# Design review: an antibody Fv against a Siphonobacter ACT domain-containing protein

The starting design is an antibody Fv that sits across the helices and an adjoining strand of its target, an ACT domain-containing protein from Siphonobacter.

Target sequence: MNQSILRIQVIGNASQKLVFNVLNAINRRKGNRVRQMDFAYRDKSQRGFLNVELHEPEHVLIRRISAVEGVVRVNSVAAF

Starting design: VH: EVKLEESGGGLVQPGGSMKLSCAASGFNLTNFFRDWVRQSPEKGLEWVAEILSKSFNYATNYAESVKGRFTISRDDSRSVVYLQMNNLKPEDTGIYYCTGKSFQYWGQGTTLTVSS VL: DIVLTQSPASLAVSLGQRATISCRASESYNDDEEIDINWFQQKAGQPPKFLIYANSRLRSGVPARFSGSGSGTDFSLIIHPVEEDDTAVYFCQQVGDDSMTFGGGTKLEIK

Folding the sequences together gives this model.
């Protein structure tokens, strides 16, 4: 099975643990790898883009990220 | 503030069809996956179906027990999720909940009874 | 599908004491991969309420007397100290694959 790159936007609240918890959600599956990420704090929210090498079905990971406390949005994006 | 409200349940004969609706208000759920989960005394809680958001092409997944018989769909402009249920069986009897945002929001449920 | 077995099916606990509810998975995902366990509370006549995600992380607004633990295939929900408001049925759920299986439930009563 070819490795796929998942490109997502994540928007969440200003919690100090938000980015850490999103990365934890990604890394809970062996073989997942963050290839690139860019998070910024703006207007009491955090917004970020991630490119993730997947070793699980895409929707399983997206559900796990969406469950992270403070995550408000998870979207698939073409590029960032 | 967030409200999910299911409707469309009732009594139906085996082999029949029913369509459930779930209206959402108080929060925009268009960017999140939606699910149906059912509950019965015999089987407890049982995940039924999911439909992904627009950015994931509205892809769907189903429990094996309902594949080919049930169809989940959504209308984001009306903030509604549907469950079309065909060829109903007594085993499908239960309370049907709609959910959003990885099971964080639940409706009050609508009861489906499949009995002759 | 991963089968989740909860134990006990019911328990009665005195006010202020500790309640421990067990959830065991029939298999792990890939050799020792950690199972993703959610915990829900359901009071009579209500839908389930999300308590814990990722085995041990509390949802906002959930009292600190709730905690989750476990690894591998064995997981627990711990309530300490138990209060009157905790009378409910508790369910575990795994969300690490397409089946999203629930446990059979554990009824907690305060005696």
């Amino acid at each position: 099975m070819n490795q796929s790159i998942l490109r997502i936007q994540v928007i969440g609240n200003a919690s100090q643990k938000l980015v850490f918890n999103v990365l934890n959600a990604i890394n809970r599956r062996k073989g997942n790898r963050v290839r690139q990420m860019d998070f910024a704090y703006r207007d009491k929210s955090q917004r970020g883009f991630l490119n993730v090498e997947l070793h699980e079905p895409e929707h399983v990971l997206i559900r796990r990220i969406s469950a992270v406390e403070g995550v408000v949005r998870v979207n698939s994006v073409a590029a960032f | 503030e967030v409200k999910l409200e299911e409707s469309g349940g009732g009594l139906v004969q085996p082999g029949g069809s029913m369509k459930l609706s779930c209206a959402a208000s108080g929060f925009n759920l268009t960017n999140f996956f939606r699910d149906w989960v059912r509950q019965s005394p015999e089987k407890g809680l049982e995940w039924v179906a999911e439909i992904l958001s627009k950015s994931f092409n509205y892809a769907t997944n189903y429990a094996e027990s309902v594949k080919g018989r049930f169809t989940i769909s959504r209308d984001d402009s009306r903030s509604v999720v549907y469950l079309q249920m065909n060829n109903l069986k007594p085993e499908d009897t239960g309370i049907y909940y709609c959910t959003g945002k990885s099971f964080q929001y639940w409706g009050q449920g609508t009861t489906l009874t499949v009995s002759s | 599908d991963i089968v989740l077995t909860q134990s006990p099916a019911s328990l009665a606990v005195s006010l202020g004491q500790r309640a421990t509810i067990s959830c065991r998975a029939s298999e792990s995902y890939n050799d020792d991969e950690e199972i993703d366990i959610n915990w829900f509370q359901q009071k009579a006549g209500q839908p389930p309420k999300f308590l814990i995600y990722a085995n041990s992380r509390l949802r906002s607004g959930v009292p600190a007397r709730f905690s989750g633990s476990g690894s591998g295939t064995d997981f627990s929900l711990i309530i300490h100290p138990v209060e009157e408001d905790d009378t409910a049925v508790y369910f575990c759920q795994q969300v690490g694959d397409d089946s999203m299986t629930f446990g059979g439930g554990t009824k907690l009563e305060i005696k």

All structures here are models, and all outcomes are predicted from them rather than measured. Numbering is sequential along each chain. Binder residues are marked VH or VL, and unmarked residues belong to the target.

VH Asp35 and VH Glu50 form salt bridges with Arg63, while VH Phe32, VH Phe33 and VH Phe56 pack along its helix and the neighboring strand. VL Asp36 pairs with Arg28 and Arg64, and VL Arg59 with Glu69. Each design modifies the incumbent, the best design so far.

## 1. VL E33N and VL Y53H

VL Glu33, in CDR-L1, lies against Arg29 and Lys30, and framework residue VL Tyr53 covers Ala67, Val68 and Glu69. The pair comes out ahead in the prediction and is carried forward. VL Asn33 preserves the old contacts, VL His53 packs only on Ala67, and VH Lys101 gains a hydrogen bond to the Val68 backbone. Neither substitution can be credited alone.

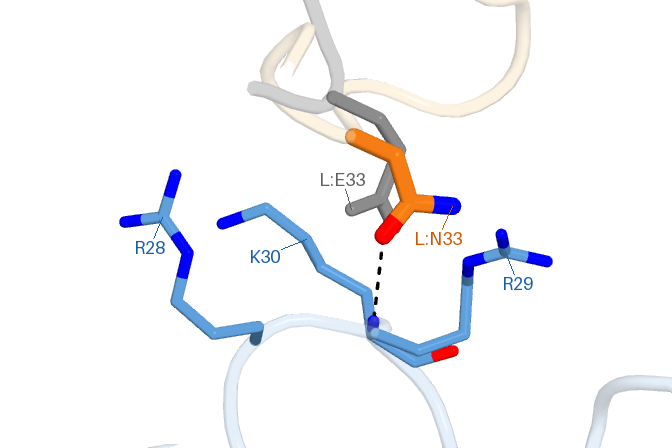
VL E33N beside Arg28, Arg29 and Lys30, with the old side chain gray, the new one orange and target residues blue. Each close-up shows one of several predicted models, with close polar atoms joined by dashes; the discussion ignores those that don't recur across predictions.

## 2. VH F32L and VL S60Y

VH Phe32, in CDR-H1, rests on Ser66, Val72 and Val74, while VL Ser60, in CDR-L2, hydrogen-bonds to Glu69. The design scores far below the incumbent. VL Tyr60 keeps its backbone bond to Glu69 but loses the side-chain one, and VH Leu32 only grazes Val72. Lost aromatic packing is a plausible cause.

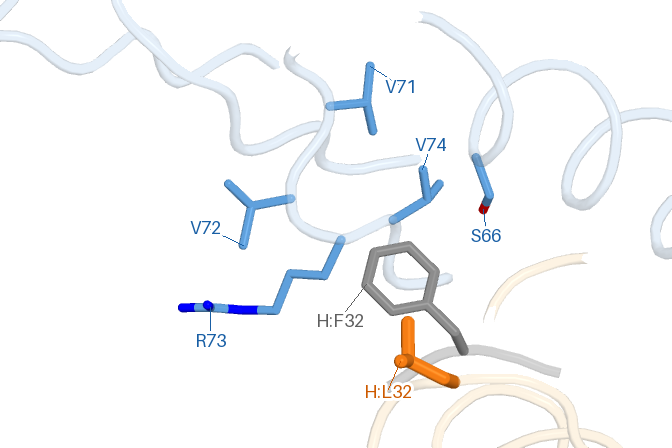
VH F32L near Ser66, Val72 and Val74.

## 3. VH L52E

VH Leu52, in CDR-H2, packs against His59. Glutamate is favored by the calculation, and this design becomes the incumbent. VH Glu52 hardly reaches His59, but VH Ser55 gains a hydrogen bond to the Ser76 backbone and VH Phe56 meets Asn75. The benefit may come from better seating of the loop.

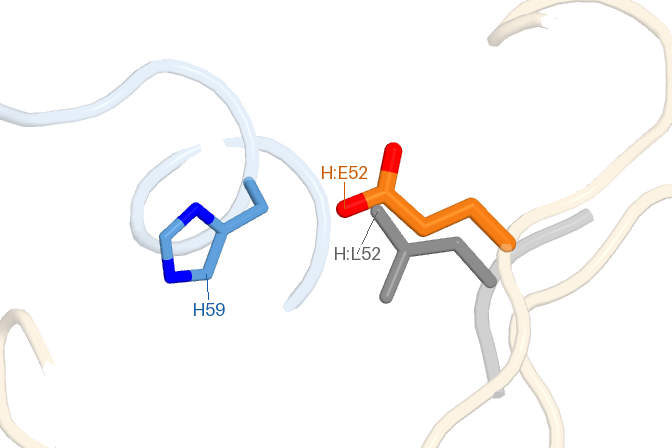
VH L52E beside His59.

## 4. VH F56V and VL D31W

VH Phe56, in CDR-H2, spans Glu58, Ile62, Asn75 and Ser76, and VL Asp31, in CDR-L1, forms a salt bridge with Arg29. The result is inferior by the score. VL Trp31 spreads over Arg29, Glu56, Pro57 and Val60, while VH Val56 makes only glancing contact. The added packing apparently cannot repay the lost phenyl ring and charge pair.

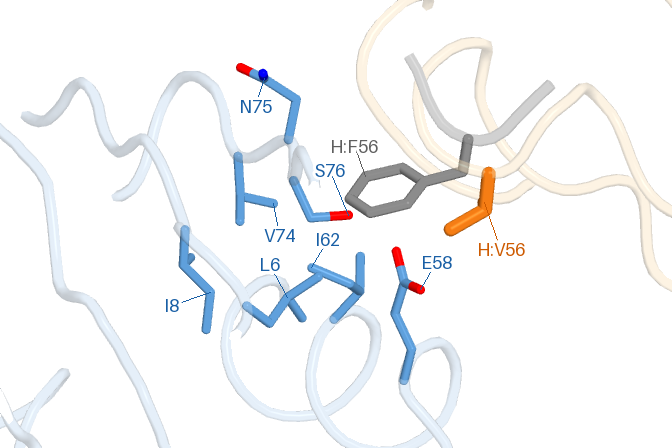
VH F56V among Glu58, Ile62, Asn75 and Ser76.

## 5. VL D97E

VL Asp97, in CDR-L3, pairs with Arg29, touches Pro57 and hydrogen-bonds through its backbone to His59. The design scores about level with the incumbent and is not kept. VL Glu97 retains the latter two contacts without the salt bridge, suggesting that this bridge contributes little here.

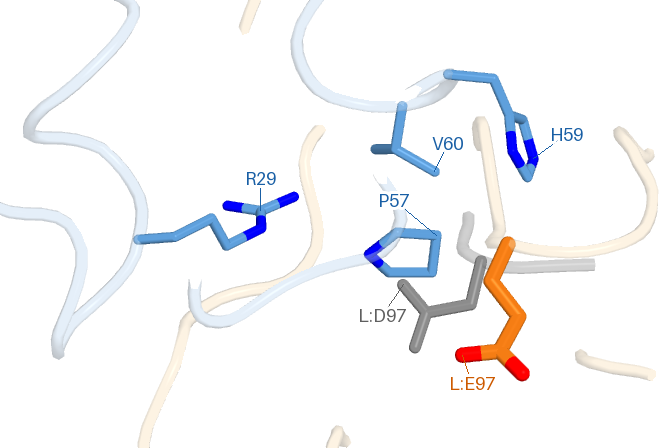
VL D97E near Arg29, Pro57 and His59.

## 6. VH F27A and VL G96M

VH Phe27, in CDR-H1, leans on Val72, and VL Gly96, in CDR-L3, brushes Val60. The prediction is essentially unchanged, so the incumbent stays. VL Met96 packs against Arg64 and bonds through its backbone to Arg29, but VH Ala27 has no steady contact and VH Asp35 loses its bridge to Arg63. Gains and losses may cancel.

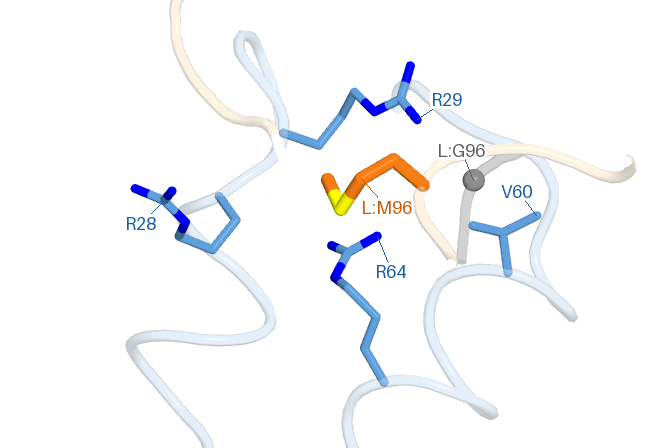
VL G96M near Arg29, Val60 and Arg64, with the old binder laid onto the new pose.

## 7. VH D35K and VH F56I

VH Asp35, in CDR-H1, pairs with Arg63, and VH Phe56 packs across helix and strand. This design is strongly disfavored by the calculation. The model gives no reliable placement, so the new contacts are unknown. Repulsion between lysine and Arg63 is a reasonable guess, perhaps compounded by losing the ring.

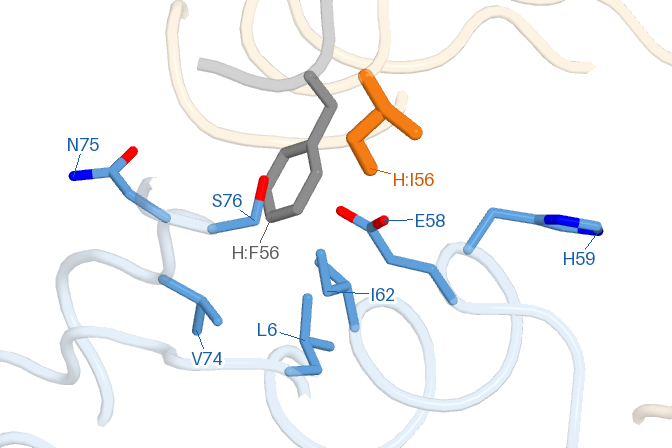
VH F56I with Glu58, Ile62, Asn75 and Ser76.

## 8. VH K101V

VH Lys101, in CDR-H3, hydrogen-bonds to the backbones of Ser66, Val68 and Val71. Valine comes out behind in the prediction. It merely skims Ser66, and its side chain cannot donate hydrogen bonds. The lysine amine probably suits the carbonyls exposed where the target's helix ends.

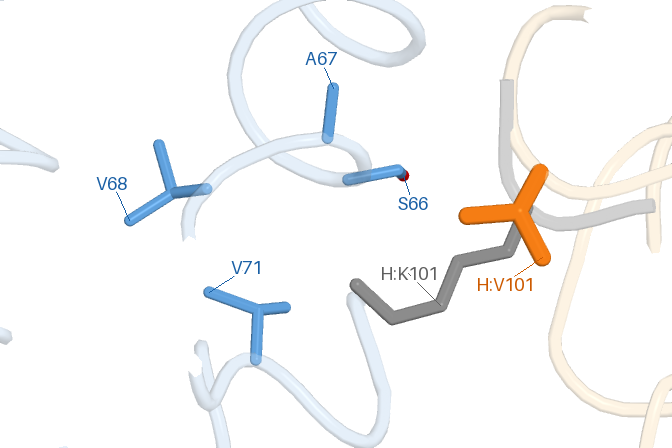
VH K101V beside Ser66, Val68 and Val71.

## 9. VH F103I and VL S60A

VH Phe103, in CDR-H3, makes marginal contact with Arg63, and VL Ser60 bonds through its backbone to Glu69. The pair is far inferior by the score. Both contacts survive, although VH Phe56 changes partners and VH Lys101 loses its bond to Val68. The contacts do not explain so large a drop.

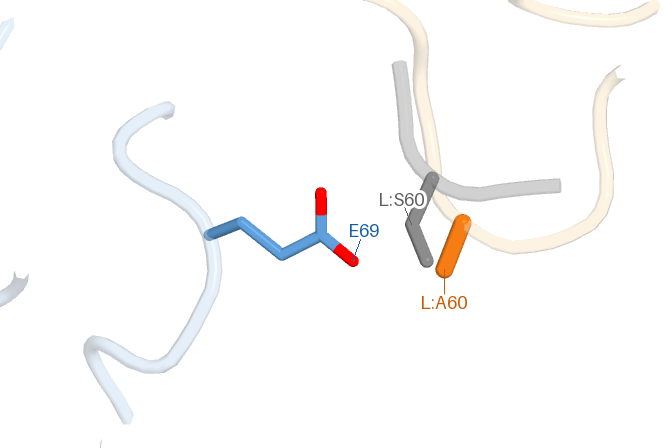
VL S60A beside Glu69.

## 10. VL N33Y and VL V95K

VL Asn33 lies against Arg29 and Lys30 and bonds to the Lys30 backbone, while VL Val95, in CDR-L3, lightly touches Val60 and Arg63. The design falls far behind in the prediction. VL Tyr33 still packs but loses the hydrogen bond, and both salt bridges to Arg29 disappear. VL Lys95 makes little contact, though its charge may be unwelcome near Arg63.

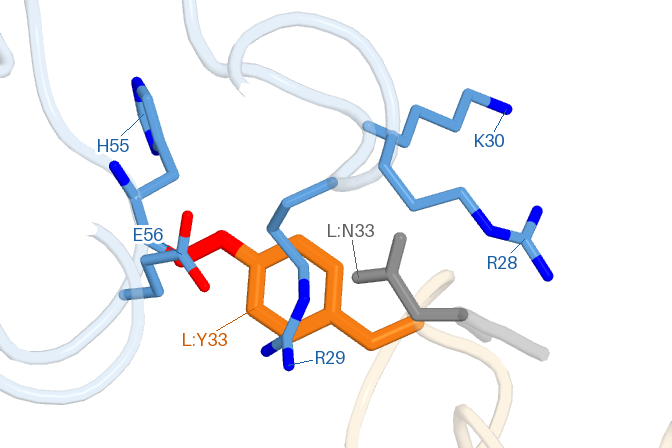
VL N33Y near Arg28, Arg29 and Lys30.

## 11. VH N31Y and VL D97E

VH Asn31, in CDR-H1, rests on Arg73, and VL Asp97 contacts Arg29, Pro57 and His59. This design scores above the incumbent and replaces it. VH Tyr31 also packs on Arg73, and VL Glu97 keeps all its partners, this time including the salt bridge. Because VL D97E alone is neutral, tyrosine is the likelier contributor, perhaps by offering arginine a broad aromatic face.

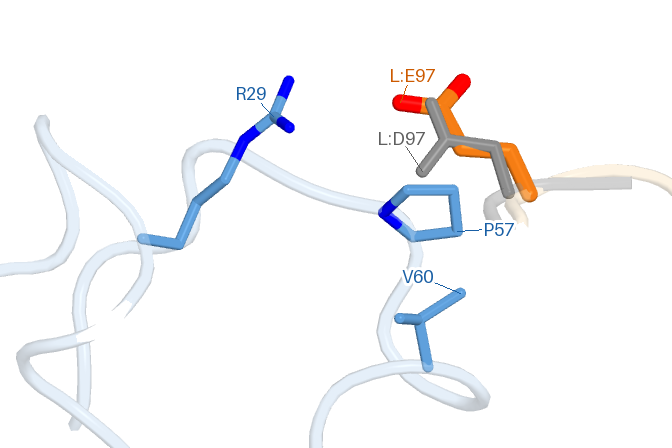
VL D97E near Arg29, Pro57 and Val60.

## 12. VH S53I

VH Ser53, in CDR-H2, just reaches Val74. The calculation disfavors isoleucine. VH Ile53 packs against Asn75, while VH Ser55 and VH Phe56 lose their packing there, so the larger side chain seems to displace its neighbors.

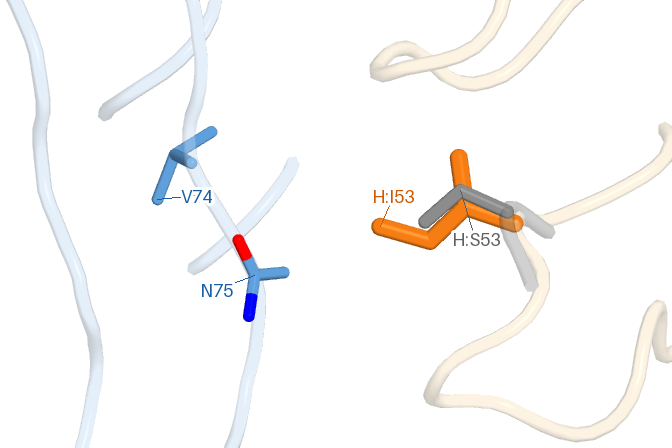
VH S53I beside Val74 and Asn75.

## 13. VH N28T and VL H53Y

VH Asn28, in CDR-H1, grazes Val72, and VL His53 sits on Ala67. The combination scores below the incumbent. Neither new residue holds a steady target contact, and VH Lys101 loses the Val68 bond gained in design 1. This fits a preference for histidine without isolating it.

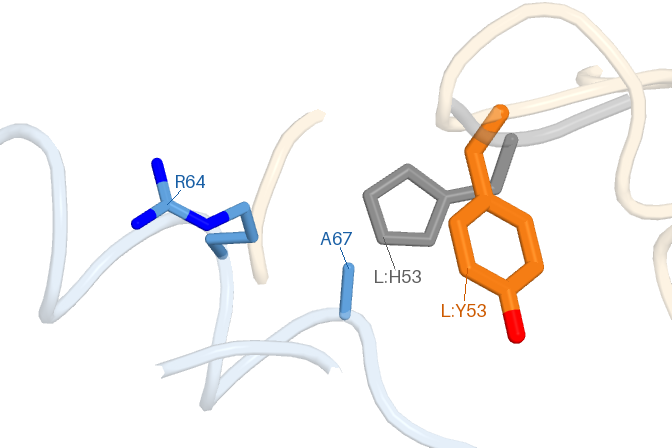
VL H53Y near Arg64 and Ala67.

## 14. VH F32H and VL N33D

VH Phe32 covers Ser66, Val71, Val72 and Arg73, and VL Asn33 contacts Arg29 and Lys30. The design comes out behind in the prediction. VH His32 exchanges packing for hydrogen bonds to Ser66 and the Val72 backbone. VL Asp33 keeps the Lys30 bond, but VL Asp31 loses its bridge to Arg29. Either substitution could be responsible.

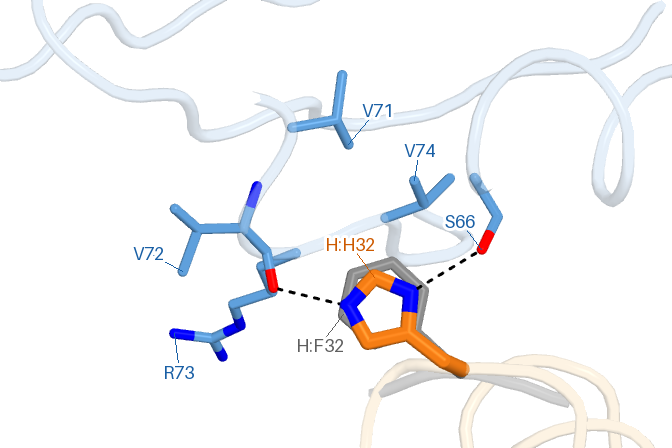
VH F32H among Ser66, Val71, Val72 and Arg73.

## 15. VH F32Y

VH Phe32, on the same patch, receives just a hydroxyl group. The result scores far below the incumbent. VH Tyr32 bonds to the Val72 backbone and packs on Val72 and Arg73, but no longer on Ser66 or Val71. Accommodating the hydroxyl probably pulls the ring out of a close fit.

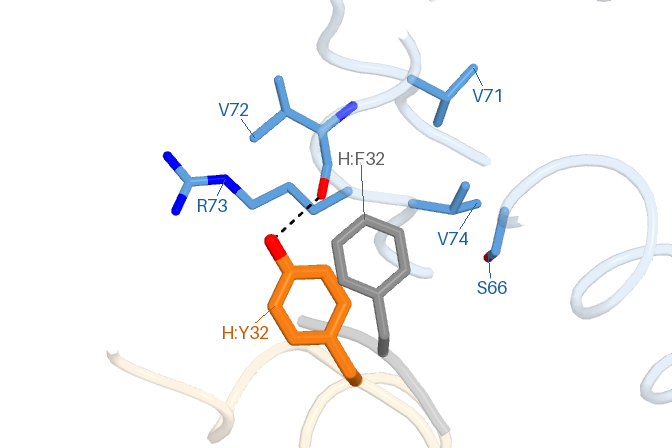
VH F32Y among Ser66, Val71, Val72 and Arg73.

## The resulting design and the target's preferences

Design 11 is the best overall, carrying VH N31Y and L52E with VL E33N, Y53H and D97E. It is far superior to the start by the score, and its interface is confidently modeled.

Final design: VH: EVKLEESGGGLVQPGGSMKLSCAASGFNLTYFFRDWVRQSPEKGLEWVAEIESKSFNYATNYAESVKGRFTISRDDSRSVVYLQMNNLKPEDTGIYYCTGKSFQYWGQGTTLTVSS VL: DIVLTQSPASLAVSLGQRATISCRASESYNDDNEIDINWFQQKAGQPPKFLIHANSRLRSGVPARFSGSGSGTDFSLIIHPVEEDDTAVYFCQQVGEDSMTFGGGTKLEIK

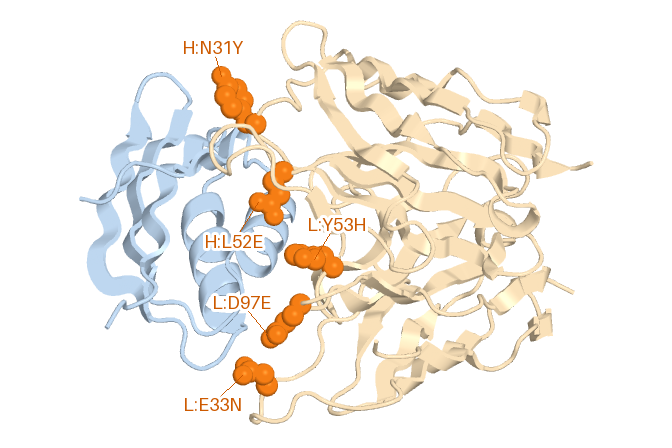
The whole complex, with the target pale blue, the binder pale orange and side chains that differ from the start as orange spheres.

The predictions favor aromatic packing along the target's strand: phenylalanine at VH 32 and probably VH 56, and tyrosine at VH 31 against Arg73. They also favor lysine at VH 101 for the backbone at the helix end, glutamate at VH 52 and a small serine at VH 53.

The best models meet the target's arginines with acids, placing VH Asp35 and VH Glu50 at Arg63, VL Asp36 at Arg28, and VL Asp31 and VL Glu97 at Arg29. VL Arg59 complements Glu69. Support for VL Asn33 and VL His53, and for retaining VH Phe103 and VL Ser60, comes only from paired substitutions.

The predictions argue against tyrosine at VH 32, valine at VH 101 and isoleucine at VH 53. Less conclusively, they disfavor leucine or histidine at VH 32, aliphatic replacements at VH 56, and lysines near Arg63.